# Fitting a small helical binder to a cupin protein

The surface this binder covered was built largely from loops, rich in proline and glycine and bordered by short stretches of helix and strand. It belonged to a cupin domain-containing protein from Actinomycetes.

Target sequence: MSAEHAHLPPGVEVIATLPEAPARIPAGAEARTIRVTLPPGDPGAPPHRHPGPLFGYVTQGEILFELEGQPPRVLKAGDALFEPGGDVIHYQGGNNLPDAQSQLVVTMFAPPGSPVLTVVSAEELAERRHLRVPQPGRPDPVRNREAPGSRRA

Starting binder, a helical minibinder of 87 residues: DEEDEEEEIERRAAEYREYLAENGLEDVLIRRYSSFGVDLDSEEGWKVVIVFLYSIYDENSSGDDESFLDYLRDKIGSYLLNLARSR

Computed backbone of the complex, before any changes:
Amino acid sequence: MSAEHAHLPPGVEVIATLPEAPARIPAGAEARTIRVTLPPGDPGAPPHRHPGPLFGYVTQGEILFELEGQPPRVLKAGDALFEPGGDVIHYQGGNNLPDAQSQLVVTMFAPPGSPVLTVVSAEELAERRHLRVPQPGRPDPVRNREAPGSRRA
Amino acid sequence: DEEDEEEEIERRAAEYREYLAENGLEDVLIRRYSSFGVDLDSEEGWKVVIVFLYSIYDENSSGDDESFLDYLRDKIGSYLLNLARSR
């Protein structure tokens, strides 16, 4: 039981604490609150970056969520999320439900006029592939890593 | 090997684009992914999208009956057409 709980009024609960909260939102940044609605099975955006930090909350359904350096995980309605933005690649954010809608609301702090996201090039994704963390409990497909005479380079 | 498969998918991105066009999905994908700022007038933009869709297919494929082409036609097409109609 942390001191943070001891200082909260009745009916107030901390549901997420960011280990590296943005120490500062850049001067001149605006806050944009964005609702993302994903039809059943929608894979979402390709791997991308955000121009600034964003804080979100899943309002409906389930989101498959993966940031660079972390294993993919499923966020359900009621779960909070945080993306530091900047250099961190957001690999997955699609609807984890094949037959139902999912929805989240995020607030992003970024310079006025910034795009919501910028898609990462295939070349950079290849260079950064080693930074992705496999999903726990799902083994990588094992093929002959030393495949004889294969086109594997 | 997964790396060999991704490289093959990249090399075949134009073929997958043509397949999507034959199935009435090219304009839908252009609309969906251009909203993310992907330049789908370029082969590089299509490579990014196709490889991304393949990675989702590969992670979600648990059966040995569904090919990537089936996934593109049947699953992605249905989802994206629903999104396009929501206007």

Every structure and effect reported here came from computer prediction, with nothing measured. A script chose the changes, and each variant was built from, and compared with, the best binder so far, called the working design.

## 1. Positions 6 and 32

With glutamine in place of Glu6 and tyrosine in place of Arg32, predicted affinity fell. The original residues had formed salt bridges with the target's Arg129 and Asp42, respectively. Neutral replacements could not keep those charge pairs, and the variant could not be placed reliably on the target.

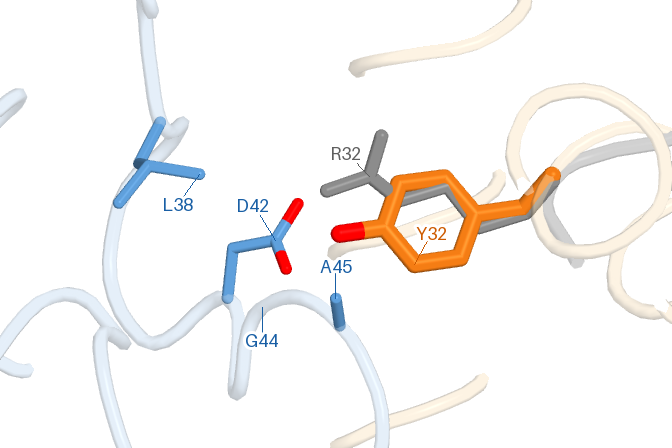
Tyrosine in place of Arg32, overlaid on the earlier pose near target Asp42, with the old side chain gray, the new one orange and target residues blue. Each close-up shows one of several predicted models, with close polar atoms joined by dashes; some don't hold up in repeat predictions, and the text doesn't count them.

## 2. Positions 33 and 38

In our computational screen, phenylalanine in place of Tyr33 and proline in place of Val38 were predicted to weaken binding. Tyr33 had rested against target Pro46, and Val38 against target Val119. The variant's position was uncertain; the missing hydroxyl or a stiffened binder loop could have been responsible.

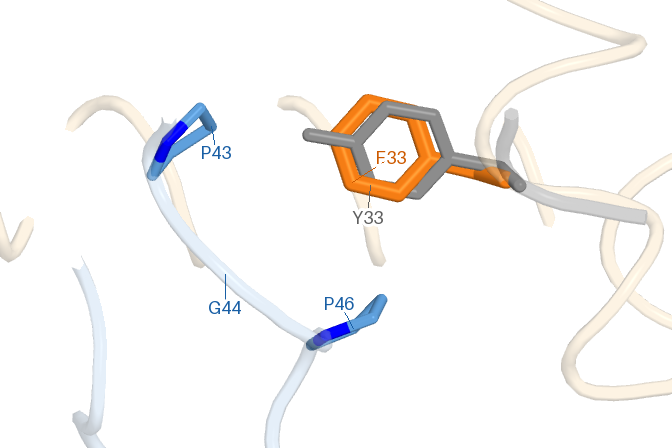
Phenylalanine in place of Tyr33, near target Pro43, Gly44 and Pro46.

## 3. Positions 4 and 38

With arginine in place of Asp4 and glutamate in place of Val38, the modelled association seemed to deteriorate. Position 4 made no lasting contact either way. Glu38 lost the contact with target Val119, plausibly because a charge suited that hydrophobic spot poorly. The binder moved, also separating its Glu6 from target Arg129 and its Ile76 from target Pro43.

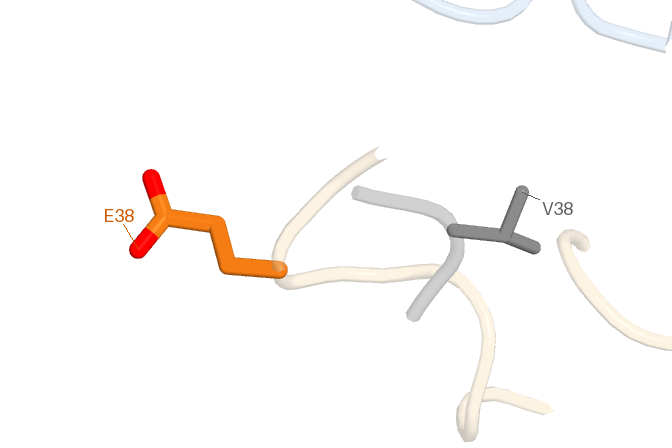
Glutamate in place of Val38, with the old binder overlaid on the new pose and no target residue close enough to draw.

## 4. Positions 2 and 33

For aspartate in place of Glu2 and leucine in place of Tyr33, computed binding was lower. No dependable arrangement emerged. Glu2 had made no stable contact, so suspicion fell on Tyr33, whose flat ring and hydroxyl may both have mattered beside target Pro46.

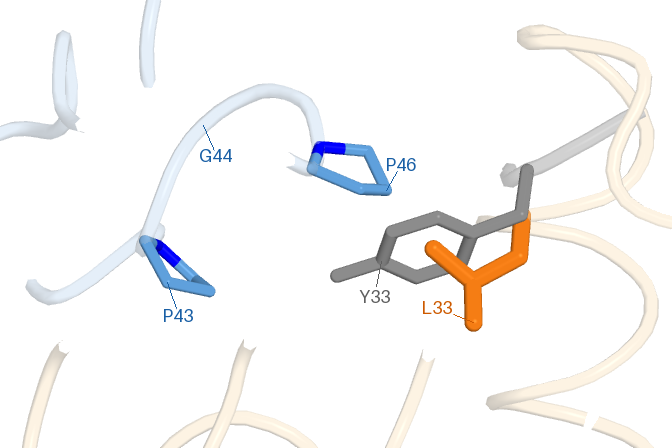
Leucine in place of Tyr33, near target Pro43, Gly44 and Pro46.

## 5. Positions 32 and 52

With glutamine in place of Arg32 and isoleucine in place of Phe52, predicted affinity fell sharply. The complex could not be modelled with confidence. Gone were the charge that paired with target Asp42 and the ring that lay along the target loop from Pro43 to Pro47.

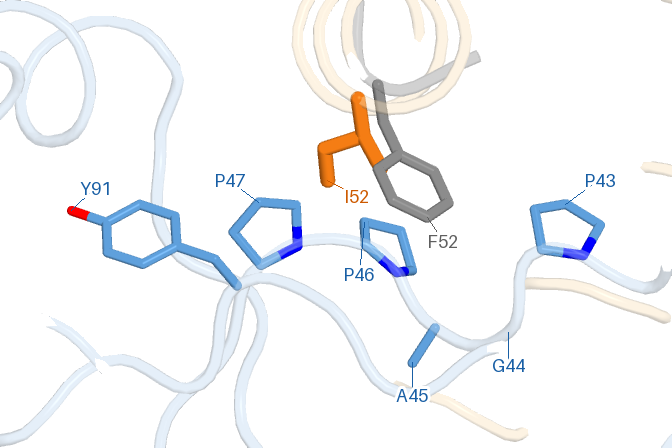
Isoleucine in place of Phe52, overlaid on the earlier pose beside target Pro43 to Pro47.

## 6. Positions 11 and 58

Tyrosine in place of Arg11 and glutamate in place of Asp58 were predicted to strengthen binding. The binder settled differently, but the contacts did not explain the gain: position 11 had no consistent partner, and position 58 only grazed target Arg138 before and after. Both changes entered the working design.

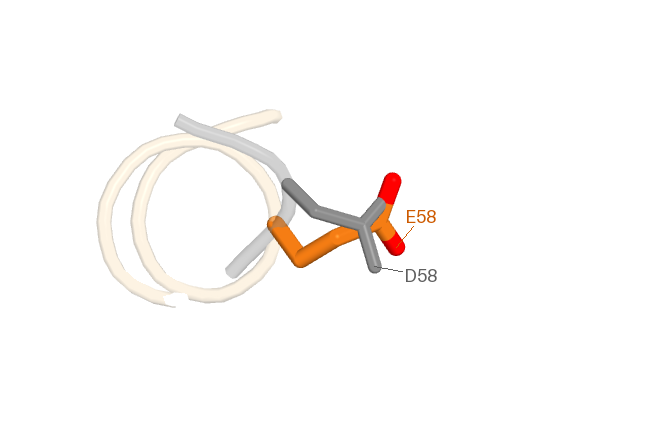
Glutamate in place of Asp58, with no target residue close enough to draw.

## 7. Positions 44 and 79

With tyrosine in place of Glu44 and lysine in place of Tyr79, the modelled association seemed to worsen. Position 44 stayed marginal, brushing target Ala122 and now Glu123. Tyr79, in the binder's fourth helix, had covered target Pro39, Gly41, Asp42 and Pro43 and hydrogen-bonded to Asp42. In the repositioned binder, lysine offered just a hydrogen bond to the backbone of target Pro98, probably a poor exchange.

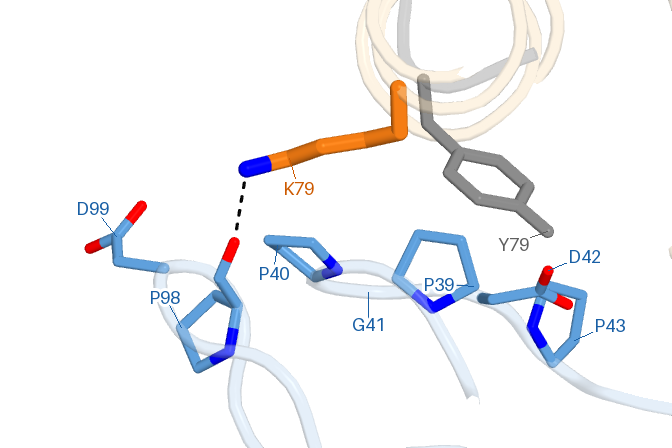
Lysine in place of Tyr79, near target Pro39 to Pro43 and Pro98.

## 8. Positions 32 and 52

For leucine in place of Arg32 and isoleucine in place of Phe52, computed binding was much lower. Again the binder's placement was unreliable. Leucine could not pair with target Asp42, and branched isoleucine presumably matched the proline-rich loop less well than a flat ring, though their effects could not be separated.

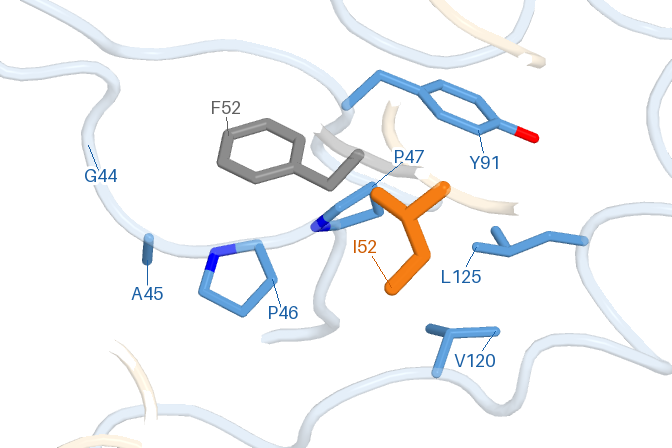
Isoleucine in place of Phe52, near target Gly44 to Pro47 and Tyr91.

## 9. Positions 52 and 60

With histidine in place of Phe52 and lysine in place of Asn60, predicted affinity rose sharply. His52, in the third helix, kept a ring against the target loop while adding hydrogen bonds to the backbone of Pro43, Gly44 and Ala45. Exposed loop backbone offers polar groups that phenylalanine cannot satisfy. Lys60, unlike the idle asparagine, reached target Leu64 and hydrogen-bonded to the backbone of target Asn96.

As the binder moved, its Glu44 and Lys47 met target Ala122, while its Ile56 left target Gln92. Either change could have driven the gain, and both were carried forward.

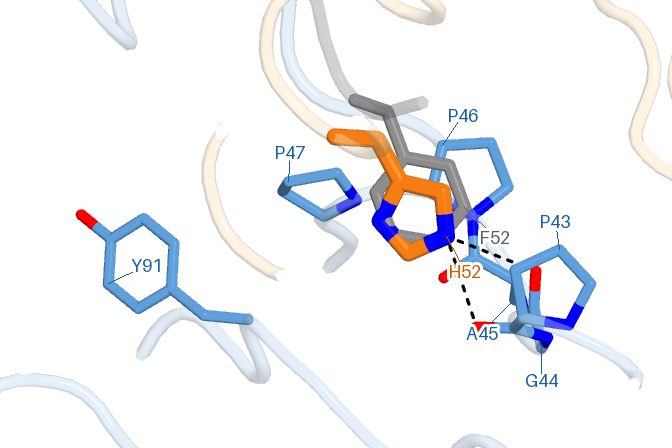
Histidine in place of Phe52, beside target Pro43 to Pro47 and Tyr91.

## 10. Positions 54 and 58

Glutamate in place of Tyr54 and tryptophan in place of Glu58 were predicted to weaken binding greatly. Neither residue at 54 held a target contact. Trp58 leaned on target Arg138 and Pro139, but the binder shifted, parting its Phe36 from target Gly44 and its Glu44 from target Ser121 and Ala122. The bulky ring may have gained local contact at the expense of overall fit.

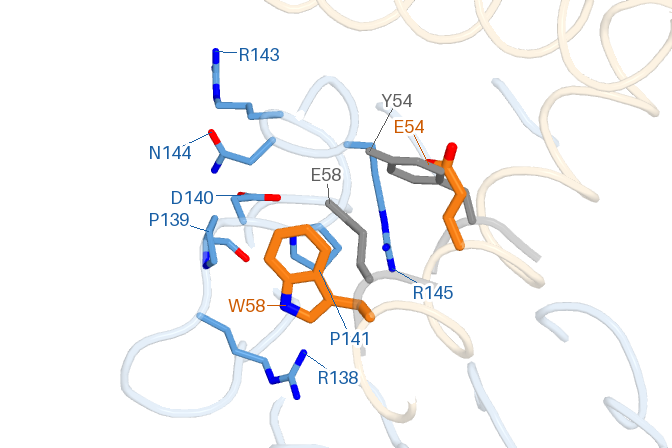
Glutamate in place of Tyr54 and tryptophan in place of Glu58, near target Arg138 to Pro141.

## 11. Positions 36 and 64

With leucine in place of Phe36 and alanine in place of Asp64, the modelled association seemed to deteriorate. Phe36, in the second helix, had spanned target Gly44, Ala45, Pro46 and Leu117, whereas leucine reached only Ala45. That shrunken coverage seemed a likelier cause than losing Asp64's faint contact with target Asn144.

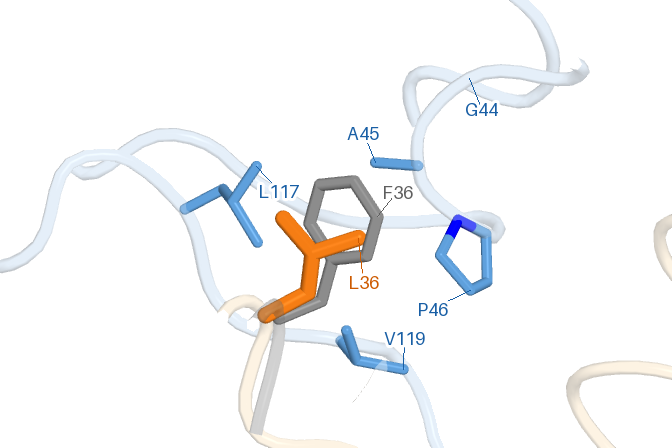
Leucine in place of Phe36, near target Gly44 to Pro46 and Leu117.

## 12. Positions 36 and 59

For methionine in place of Phe36 and aspartate in place of Glu59, computed binding was lower. Methionine kept target Ala45 and Pro46 but missed Gly44 and Leu117. Glu59 had touched target Leu64 and Pro72 and formed a salt bridge with Arg138. The shorter aspartate retained Pro72 and hydrogen-bonded to target Gln92, but lost the bridge and sat near target Glu66, where like charges probably repelled.

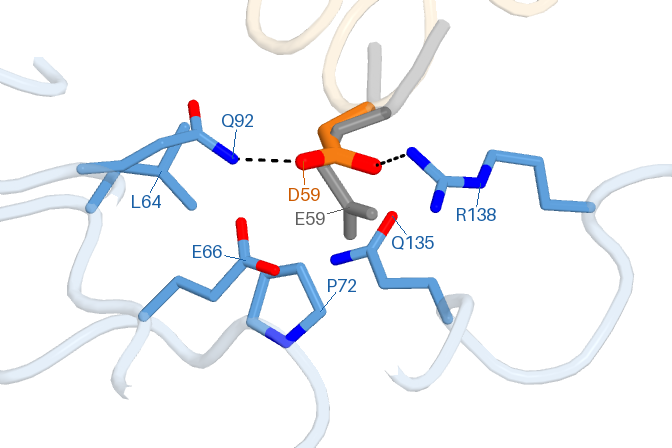
Aspartate in place of Glu59, near target Glu66, Pro72, Gln92 and Arg138.

## 13. Positions 60 and 63

With arginine in place of Lys60 and tyrosine in place of Gly63, predicted affinity dropped steeply. Arginine hydrogen-bonded to the target's Asn96 and Asn95 backbone but gave up Leu64. Tyr63 lost glycine's light touch on target Asn144 and may have strained a binder loop that needed flexibility. The binder also moved, pulling Phe36 off target Gly44.

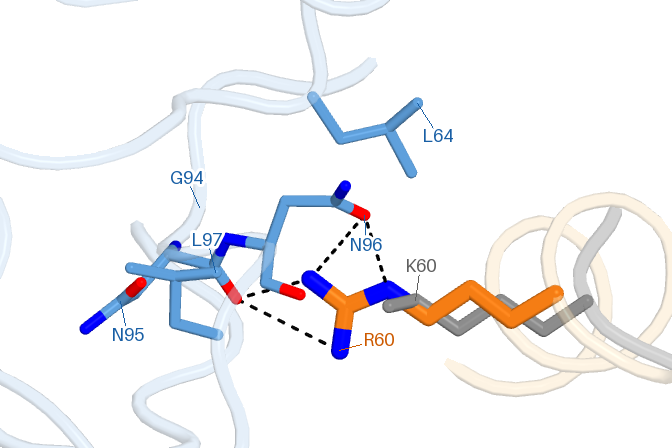
Arginine in place of Lys60, near target Leu64, Asn95 and Asn96.

## 14. Positions 52 and 61

Serine in place of His52 and threonine in place of Ser61 were predicted to weaken binding greatly. Serine still touched target Pro46 and Pro47 but made none of histidine's backbone hydrogen bonds, apparently being too short to fill the site. Position 61 lost only a glancing contact with target Asn144.

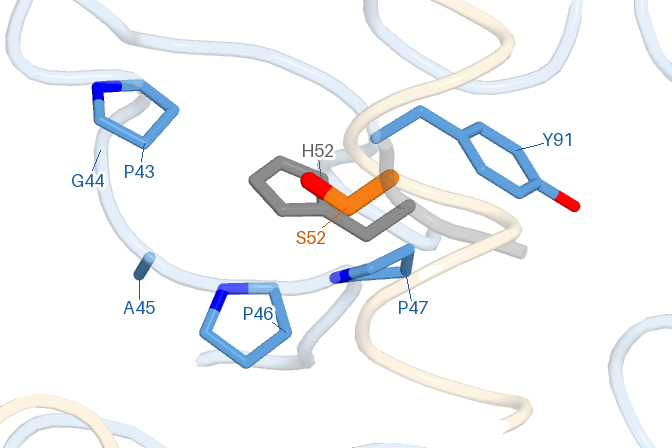
Serine in place of His52, beside target Pro43 to Pro47.

## 15. Positions 32 and 52

With lysine in place of Arg32 and phenylalanine in place of His52, the modelled association seemed to worsen. Lysine preserved the salt bridge to target Asp42 and also touched Pro43. Phenylalanine covered target Pro43 to Pro47 without hydrogen bonding, suggesting that histidine's polar nitrogens had contributed something beyond ring shape.

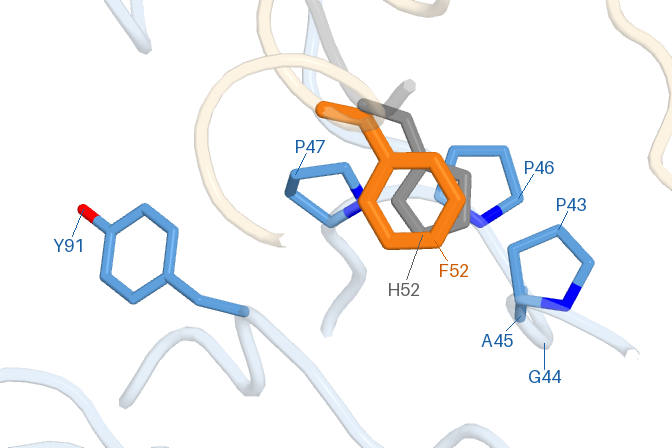
Phenylalanine in place of His52, beside target Pro43 to Pro47.

## 16. Positions 51 and 59

For methionine in place of Val51 and isoleucine in place of Glu59, computed binding was about steady. Met51 lost valine's contact with target Leu125. Ile59 gave up the salt bridge to target Arg138 but nestled against Leu64, Pro72 and Gln92. Binder His52 and Ser55 gained hydrogen bonds to that glutamine, while His52 loosened its hold on target Gly44 and Ala45. Gains and losses may have cancelled, and neither change was kept.

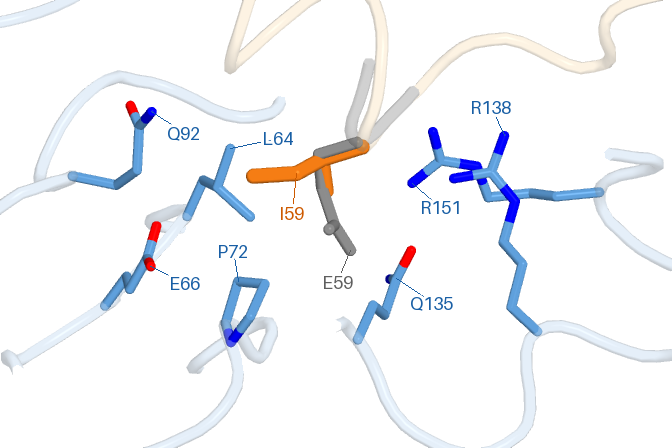
Isoleucine in place of Glu59, near target Leu64, Pro72, Gln92 and Arg138.

## 17. Positions 12 and 59

With tyrosine in place of Arg12 and isoleucine in place of Glu59, predicted affinity rose. Ile59 again met target Leu64, Pro72 and Gln92, a partly hydrophobic patch that plausibly suited it, this time with Val51 retained. Tyr12 skimmed target Arg143, where arginine had found no partner. In the adjusted complex, binder Glu8 reached Arg143 and Ser55 hydrogen-bonded to Gln92, while binder Glu44 and Lys47 left target Ala122. Both changes joined the working design, with the credit unresolved.

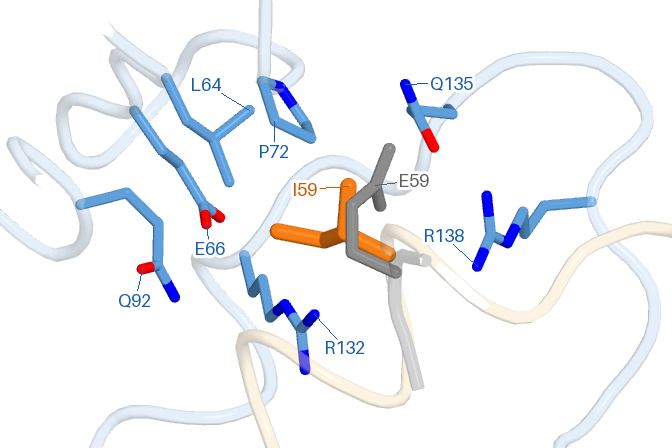
Isoleucine in place of Glu59, among target Leu64, Pro72, Gln92 and Arg138.

## 18. Positions 48 and 62

Isoleucine in place of Val48 and glycine in place of Ser62 were predicted to leave binding essentially unchanged. The larger Ile48 kept target Pro46 and added Val119. Gly62 shed slight contacts with target Arg138 and Pro139, and binder Glu8 left target Arg143. The working design stayed as it was.

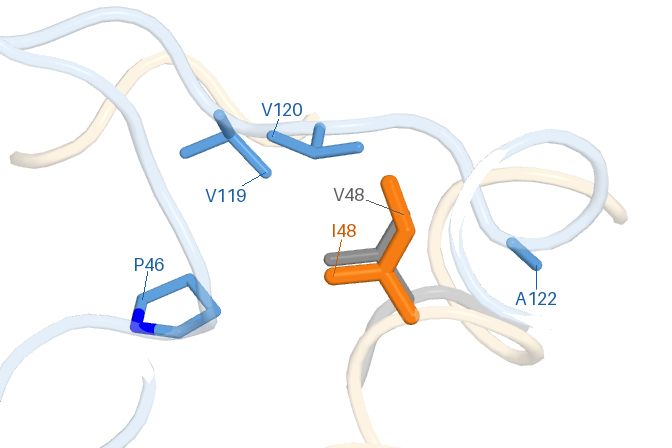
Isoleucine in place of Val48, near target Pro46 and Val119.

## 19. Positions 4 and 11

With glutamate in place of Asp4 and arginine in place of Tyr11, the modelled association seemed to hold. Position 4 remained unengaged. Tyr11 had by now settled against target Ala147 and Pro148, and arginine lost those contacts, suggesting they were dispensable or offset as the binder moved. Neither change was adopted.

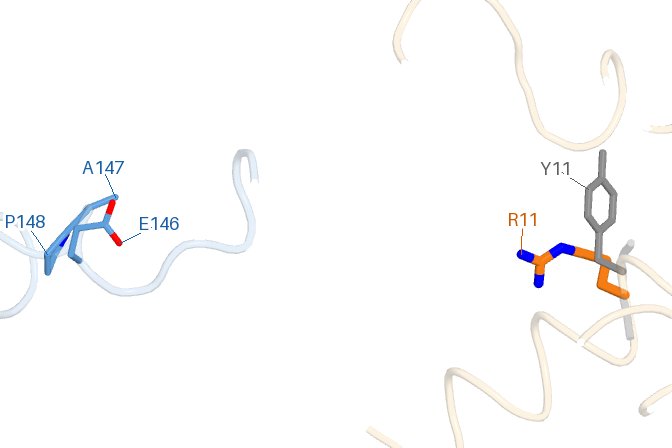
Arginine in place of Tyr11, near target Glu146, Ala147 and Pro148.

## What the target wanted

The best design was variant 17, carrying Tyr11, Tyr12, His52, Glu58, Ile59 and Lys60. Its predicted binding was far better than the starting binder's, with a confidently modelled interface.

Final sequence: DEEDEEEEIEYYAAEYREYLAENGLEDVLIRRYSSFGVDLDSEEGWKVVIVHLYSIYEIKSSGDDESFLDYLRDKIGSYLLNLARSR

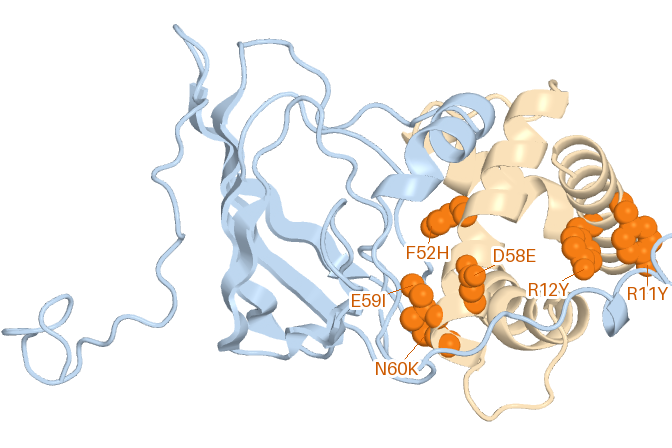
The final complex, with the target pale blue, the binder pale orange and side chains that differ from the start as orange spheres.

Because changes came in pairs, the lessons for single positions remained inferences. The predictions favored surrounding the target's Gly41 to Pro47 loop with rings: binder Tyr33, Phe36, Tyr79 and especially His52, which combined a flat face with backbone hydrogen bonds. They also favored a positive charge at binder position 32 for target Asp42, and hydrophobic Val38 against target Val119.

Farther along, isoleucine at 59 suited the target's Leu64, Pro72 and Gln92 patch, with binder Ser55 hydrogen-bonding alongside. Binder Glu5 and Glu58 ended up paired with target Arg129 and Arg132. Lys60 arrived with the large predicted gain, though it was not among the final design's main contacts.

The predictions argued against non-aromatic replacements for the rings, a neutral residue at 32, glutamate or proline at 38, and aspartate at 59 near target Glu66. Bulky rings at 58 or 63 also appeared in variants with much weaker predicted binding.